Target, the restriction endonuclease type IV Mrr domain-containing protein (possibly one domain of it): MLPEDKMPEAEVTLRLAISLIESDHVVGDIQAAIDGAQVKTGSTIHFPIVEFLNAHGWESTEQREQWQAKYSNKKYSASIIIHSSSGEGDLVADLKSGQRLRVESKKGPLKRSKSSQEYPLIREAIGQLITVEHAEESDVLAVAVPKSEKFDALAEQWRIRPLMKSTGLHIITVGRDNSISGLSDVGI
Starting binder, a 64-residue minibinder: MTLEELADKLFARGFTAEKALKIIQMVLMFEREARGEAGSEEGRERDRREFERARVYVEAEARR

A model of the two together, with the target as the first chain:
Amino acid sequence: MLPEDKMPEAEVTLRLAISLIESDHVVGDIQAAIDGAQVKTGSTIHFPIVEFLNAHGWESTEQREQWQAKYSNKKYSASIIIHSSSGEGDLVADLKSGQRLRVESKKGPLKRSKSSQEYPLIREAIGQLITVEHAEESDVLAVAVPKSEKFDALAEQWRIRPLMKSTGLHIITVGRDNSISGLSDVGI
Amino acid sequence: MTLEELADKLFARGFTAEKALKIIQMVLMFEREARGEAGSEEGRERDRREFERARVYVEAEARR
């Protein structure tokens, strides 16, 4: 079901949510905003959210069939609340540090692309992050992209360059093993 | 959005011209990698022109 050579945006968001909870980095529930067009258009299923979450041990707490729901896992006290409202970030979580994490996710290749397929522009994610209406100065702002050799190298350059470090903007890379990189300066 | 529009948002958030340009440069590097090495020479030239236009804009705005 999931493409082998790319990670859809919803997958980036949900793998990050799972990783944060399962590694005990958050207090309270994670909010995940997923555009319905990423899930399904007409009869075409783009990302099977419920099946994806069930496969990772996360089950809806709702009795009705719908993908927008609160998902729980009996191993963890935090839940993942999936909705489709925009404006606050694709993922919003309260970190154990006391800071609020706001993430804009972008799909991307997992390996070198051999097609001319256009991927979403990361500039849009940055623009959304820096204009979030209710963001506090202490909020941690990040763009999340799929983990790959090239993206990890670029994210490392972003993180270690003093000028980039001083911006307070982070790049997270998210792997299909639910690994994440790029938030070490906030204890993750 | 255009890189000029991104620069305006960065300035509104309080970023200096130096930080804004570095962010824009890194953003273009990520976007180029997302398109892969099969990206056209036309696309790479478009990116160079886009960056130069953004640089001129940012430096002009910093003088105001």

The binder covered a surface built mostly from three stretches of the target: a helix running from I122 to T131, a second from K150 to W158, and the segment from R161 to L169. The loop from Y119 to L121 and the strand residue I171 completed the site. On the binder, helix 1 (around L3 to R13) lay along the first target helix. Helix 2 (around E18 to A34) crossed all three stretches, and E50 on helix 3 reached R123 from the side.

Everything here is computed: the structures are models, and each outcome comes from a prediction of how well the interface holds together, not from a laboratory measurement. Whether any of these designs really binds is unknown. Each round mutated the current lead, and a variant replaced it only if it was predicted to be better.

The first round combined K9L and V27L. K9, on helix 1, packed against the target's G127, I130 and T131; V27, on helix 2, packed against R123.

Predicted affinity fell by a large margin, and the starting design remained the current lead. L27 gained contact with I122 and I126, but L9 kept only a faint touch on G127 and T131, and neighbouring L10 lost I130. The poorer packing along helix 1 may explain the drop, though the two mutations were not separated.

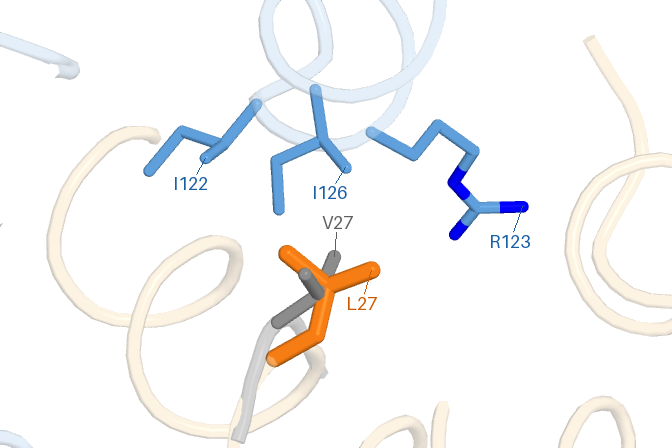
V27L in close-up, with the old side chain in gray, the new one in orange and the target's I122, R123 and I126 in blue. Throughout, dashed lines are the polar contacts of just the one model drawn; a bond that most other predictions lack is treated as absent in the text.

The second round paired M29S with E31V, both on helix 2. M29 packed on the target's L154. E31 packed on L121, and its side chain hydrogen-bonded to the backbone of I122 and R123 and formed a salt bridge with R123.

This pair was expected to hurt badly, and the current lead stood. The model no longer settled on a reliable placement for the binder, so there were no new contacts to read. Valine can form neither the hydrogen bonds nor the salt bridge of E31, a likely part of the loss, but serine's share was unknown.

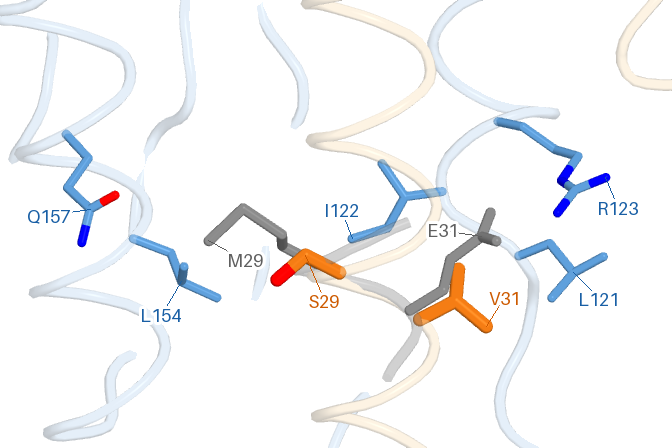
E31V and M29S laid onto the earlier design's pose, near the target's L121, I122, R123, L154 and Q157.

Next came E31R with E37L. E31 had the contacts just described; E37, in the loop after helix 2, formed a salt bridge with the target's R112.

Predicted affinity again fell far, with no dependable docked arrangement, and the current lead was unchanged. Arginine at 31 would put positive charge beside the target's R123, where repulsion is plausible, while leucine at 37 gave up an ionic partner. The round could not apportion the damage.

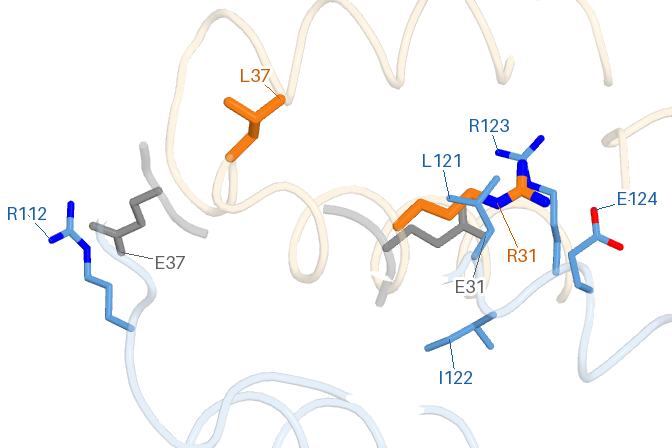
E31R and E37L laid onto the earlier design's pose, near the target's R112, L121, I122, R123 and E124.

The fourth round made one mutation, K22F. K22, on helix 2, packed on the target's L163 and M164, with its positive charge close to that of R161.

Predicted affinity rose, and K22F became part of the current lead. F22 packed on W158, R161, L163, M164 and T167. Nearby, Q25 and M29 picked up W158, and M26 picked up I171. A likely reason is that a large aromatic ring suited this mostly nonpolar patch, while the clash of like charges disappeared.

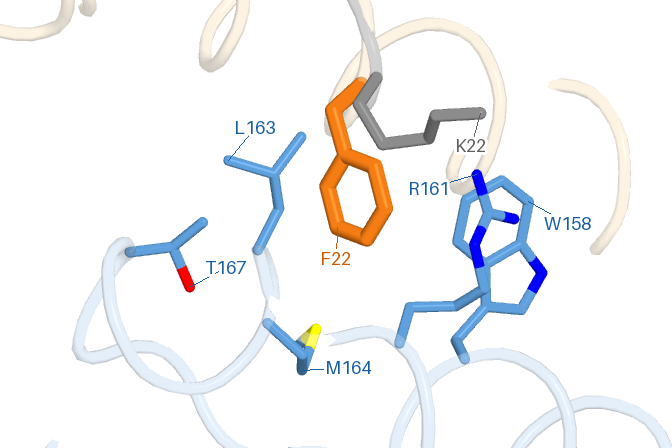
K22F in close-up, with the target's W158, R161, L163, M164 and T167.

G39D followed, in the loop after helix 2. G39 had made no steady contact with the target.

The prediction barely moved, so the mutation was not carried forward. D39 did form a salt bridge with the target's R112, while E31 lost its packing on R123. Perhaps the gain and the loss offset each other.

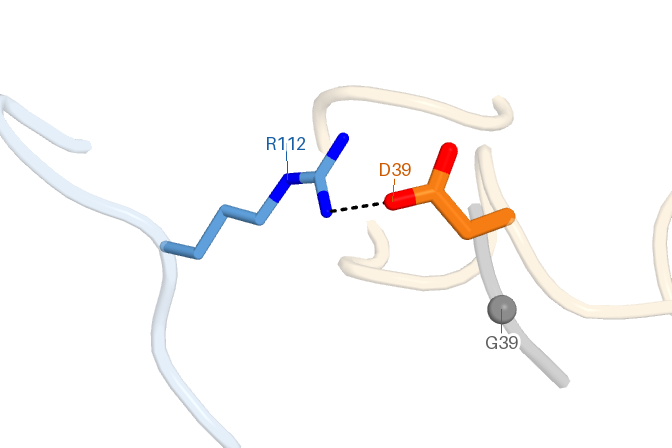
G39D in close-up, with the target's R112.

The sixth round joined L6Q on helix 1 to A34M near the end of helix 2. L6 packed on the target's R123 and I126; A34 packed on F151.

The pair was expected to hurt severely, and the current lead stayed. The model gave no trustworthy placement. Glutamine is a polar replacement for a nonpolar contact residue, and methionine is much bulkier than alanine; either could have contributed, and nothing here told them apart.

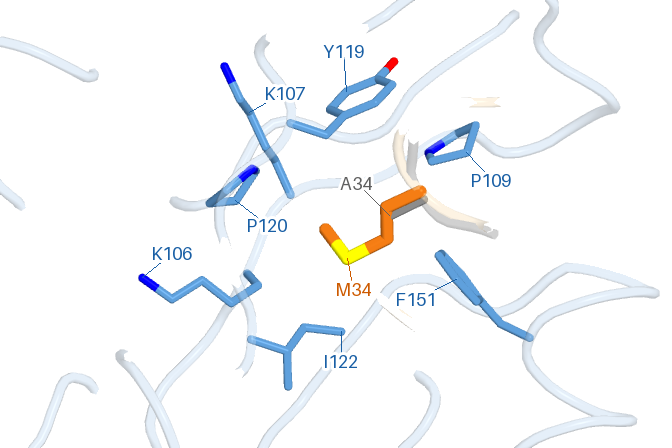
A34M laid onto the earlier design's pose, near the target's K106, K107, P109, Y119, P120, I122 and F151.

F30N and E31M were then tried together, side by side on helix 2. F30 packed on the target's I122, F151, L154, A155 and I171. E31 still held the backbone of I122 and R123 by hydrogen bonds, and R123 by a salt bridge.

Predicted affinity dropped sharply, the docked pose became unreliable, and neither mutation was kept. Asparagine offers little to a nonpolar pocket, and methionine has no charge for R123, so both changes were plausible culprits.

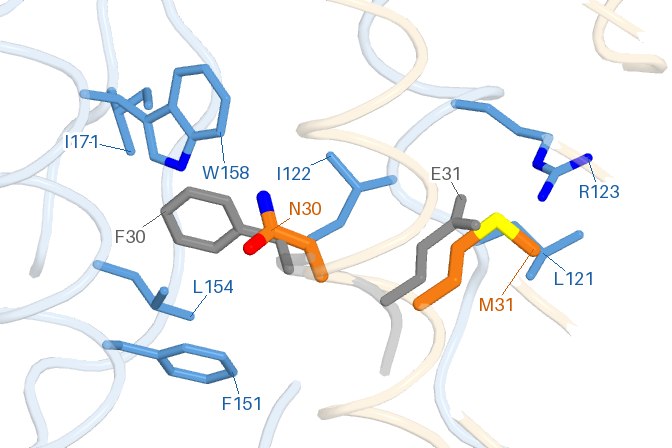
F30N and E31M laid onto the earlier design's pose, near the target's I122, R123, F151, L154, W158 and I171.

E50N, on helix 3, was tested alone. E50 formed a salt bridge with the target's R123.

Predicted affinity fell, though less drastically than in the heaviest losses, and E50 was retained. N50 made no steady contact with the target. F22 also lost W158 and T167, and Q25 lost W158, while F30 gained W158. The simplest inference is that the neutral side chain could not replace the ionic contact with R123.

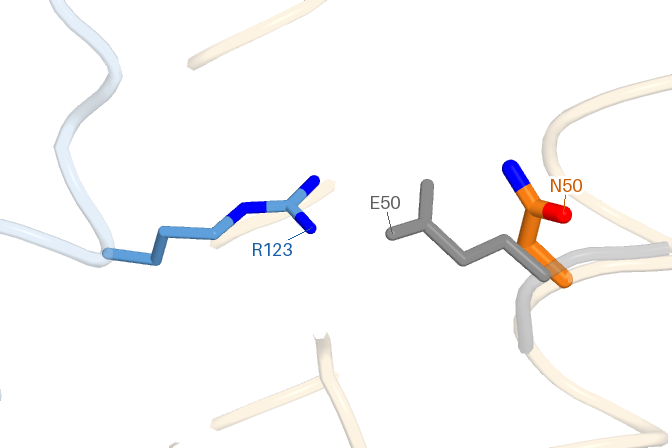
E50N in close-up, with the target's R123.

The ninth round placed L3W and R13L at opposite ends of helix 1. L3 packed on the target's R123; R13 packed on I130, and its side chain hydrogen-bonded to that residue's backbone.

The combination was predicted to be far worse and was dropped. W3 still packed on R123 and L13 on I130, but the R13 hydrogen bond was gone, as leucine cannot make one. M1 also lost its backbone hydrogen bond to R123, L6 lost I126 and E18 lost L163. Those losses outweighed a few new contacts elsewhere, though which mutation mattered more stayed open.

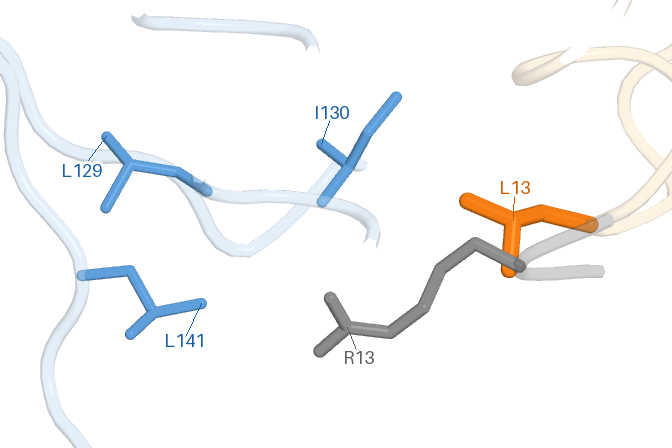
R13L in close-up, with the target's L129, I130 and L141.

E31M then returned without a partner. E31's side chain still made its hydrogen bonds to the backbone of I122 and R123 and its salt bridge with R123.

On its own, the mutation was expected to hurt badly, and again no dependable pose emerged. The current lead kept E31. Methionine is similar in length but uncharged, which suggests that the acid group, not just the bulk, was needed.

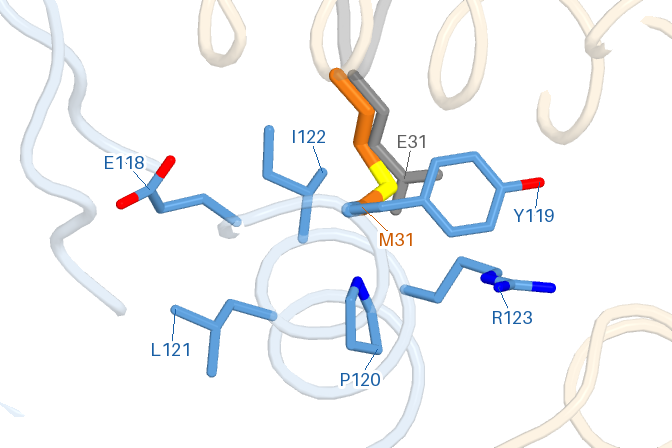
E31M in close-up, near the target's Y119, P120, L121, I122 and R123.

The next round coupled F15Y, in the loop between helices 1 and 2, with M29D on helix 2. F15 packed on the target's T167, and M29 on W158.

Predicted affinity rose, and both mutations entered the current lead. Y15 kept its packing on T167 and added a side-chain hydrogen bond to that residue's backbone. D29 packed on L154 and W158 and hydrogen-bonded to W158. The new polar contacts probably helped, but the credit cannot be divided between the two.

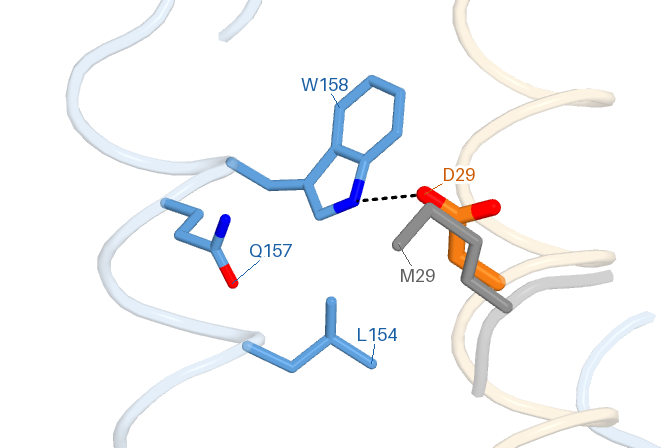
M29D in close-up, with the target's L154, Q157 and W158.

E31I was a further single mutation at position 31, where the glutamate's contacts with I122 and R123 were intact.

Predicted affinity fell far, and E31 stayed. This time there was a pose to inspect: I31 packed on Y119 and I122 but no longer touched R123. D29 lost its hydrogen bond to W158, and A34 lost P120. As with methionine, a nonpolar side chain seemed unable to make up for the missing charge and hydrogen bonds.

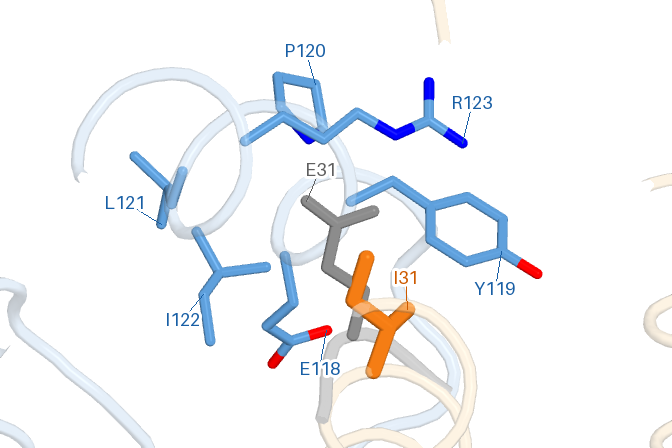
E31I in close-up, near the target's Y119, P120, L121, I122 and R123.

K19Q and Q25E, both on helix 2, came next. K19 packed on the target's S166 and hydrogen-bonded to its backbone; Q25 packed on W158.

There was no meaningful change in the prediction, so the current lead was left alone. Q19 kept the backbone hydrogen bond and added one to S166 itself, and E25 still packed on W158. The preserved contacts fit the flat result.

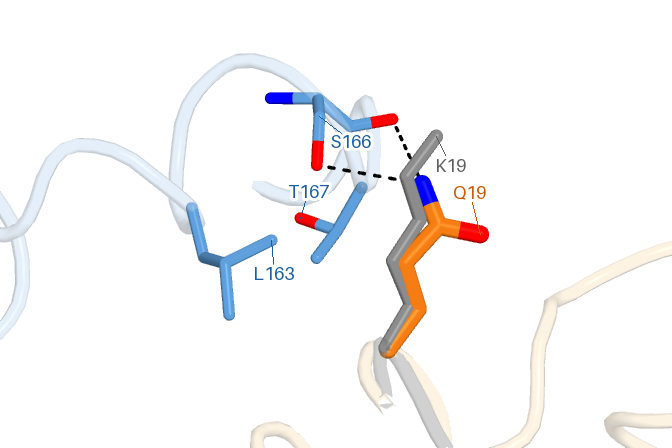
K19Q in close-up, with the target's L163, S166 and T167.

The following round put L3K together with E31Y. L3 packed on the target's R123, which E31 also held.

Predicted affinity fell steeply, the placement became unreliable, and the current lead survived. Lysine would bring positive charge toward R123, and tyrosine would remove E31's negative charge. Since position 31 had already proved sensitive by itself, L3K's own effect remained unclear.

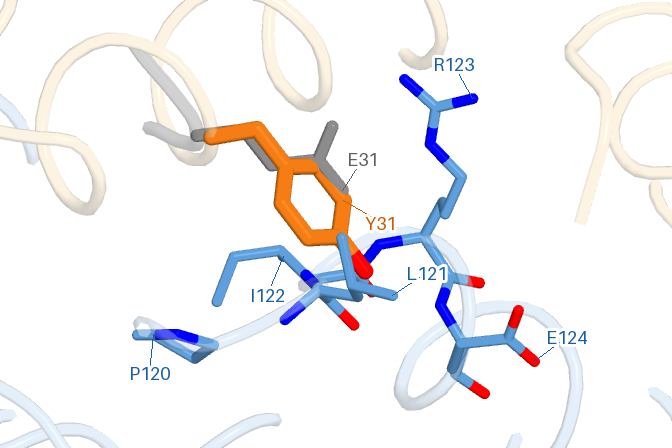
E31Y laid onto the earlier design's pose, near the target's P120, L121, I122, R123 and E124.

Finally, L6Y on helix 1 was combined with E33S on helix 2. L6 packed on the target's I126; E33 packed on K150, F151 and L154.

The pair was expected to hurt badly, and neither mutation was adopted. No reliable pose formed. Tyrosine is larger than leucine and serine much smaller than glutamate, so a poor fit at either place is possible, but the cause was not isolated.

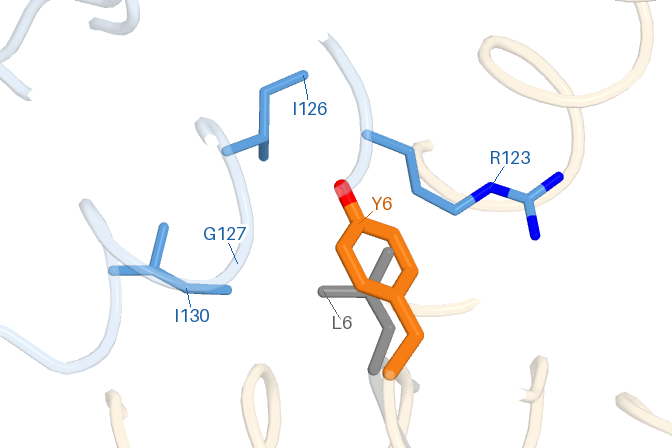
L6Y in close-up, near the target's R123, I126, G127 and I130.

The best design overall was therefore the one carrying F15Y, K22F and M29D, predicted to be far better than the starting binder: MTLEELADKLFARGYTAEKALFIIQMVLDFEREARGEAGSEEGRERDRREFERARVYVEAEARR

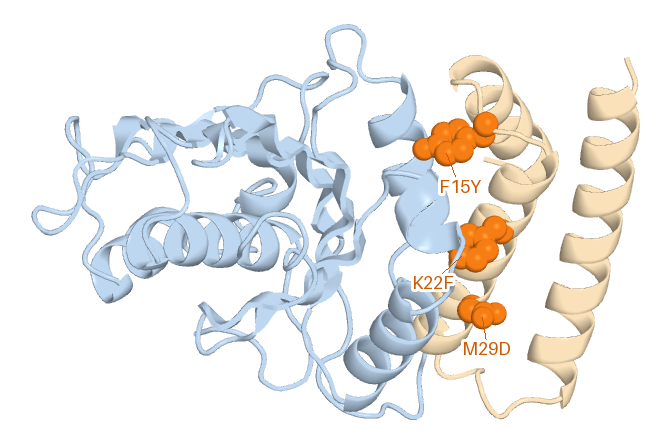
The whole final complex, with the target in pale blue, the binder in pale orange and the side chains that differ from the start as orange spheres.

For this target, the predictions favored a binder with a glutamate at position 31. Both nonpolar replacements tested alone there were heavily penalized, and valine, arginine and tyrosine failed in combinations. R123 and the neighbouring backbone appear to want an acid that can also accept hydrogen bonds. A second acid at position 50, also facing R123, was favored over asparagine.

Position 22 called for a large aromatic side chain against W158, L163 and M164, and a lysine beside R161 was best avoided. Tyrosine at 15 and aspartate at 29 were favored as a pair, adding hydrogen bonds at T167 and W158.

Other lessons are more tentative. Leucines at 3 and 6, K9, R13, F30, E33 and A34 are sensible to keep for their contacts, but their replacements were tested only alongside other mutations. Positions 19 and 25 tolerated a joint polar swap, and a new salt bridge to R112 from position 39 brought no clear benefit. A new contact was worth most when it did not cost the binder its hold on R123.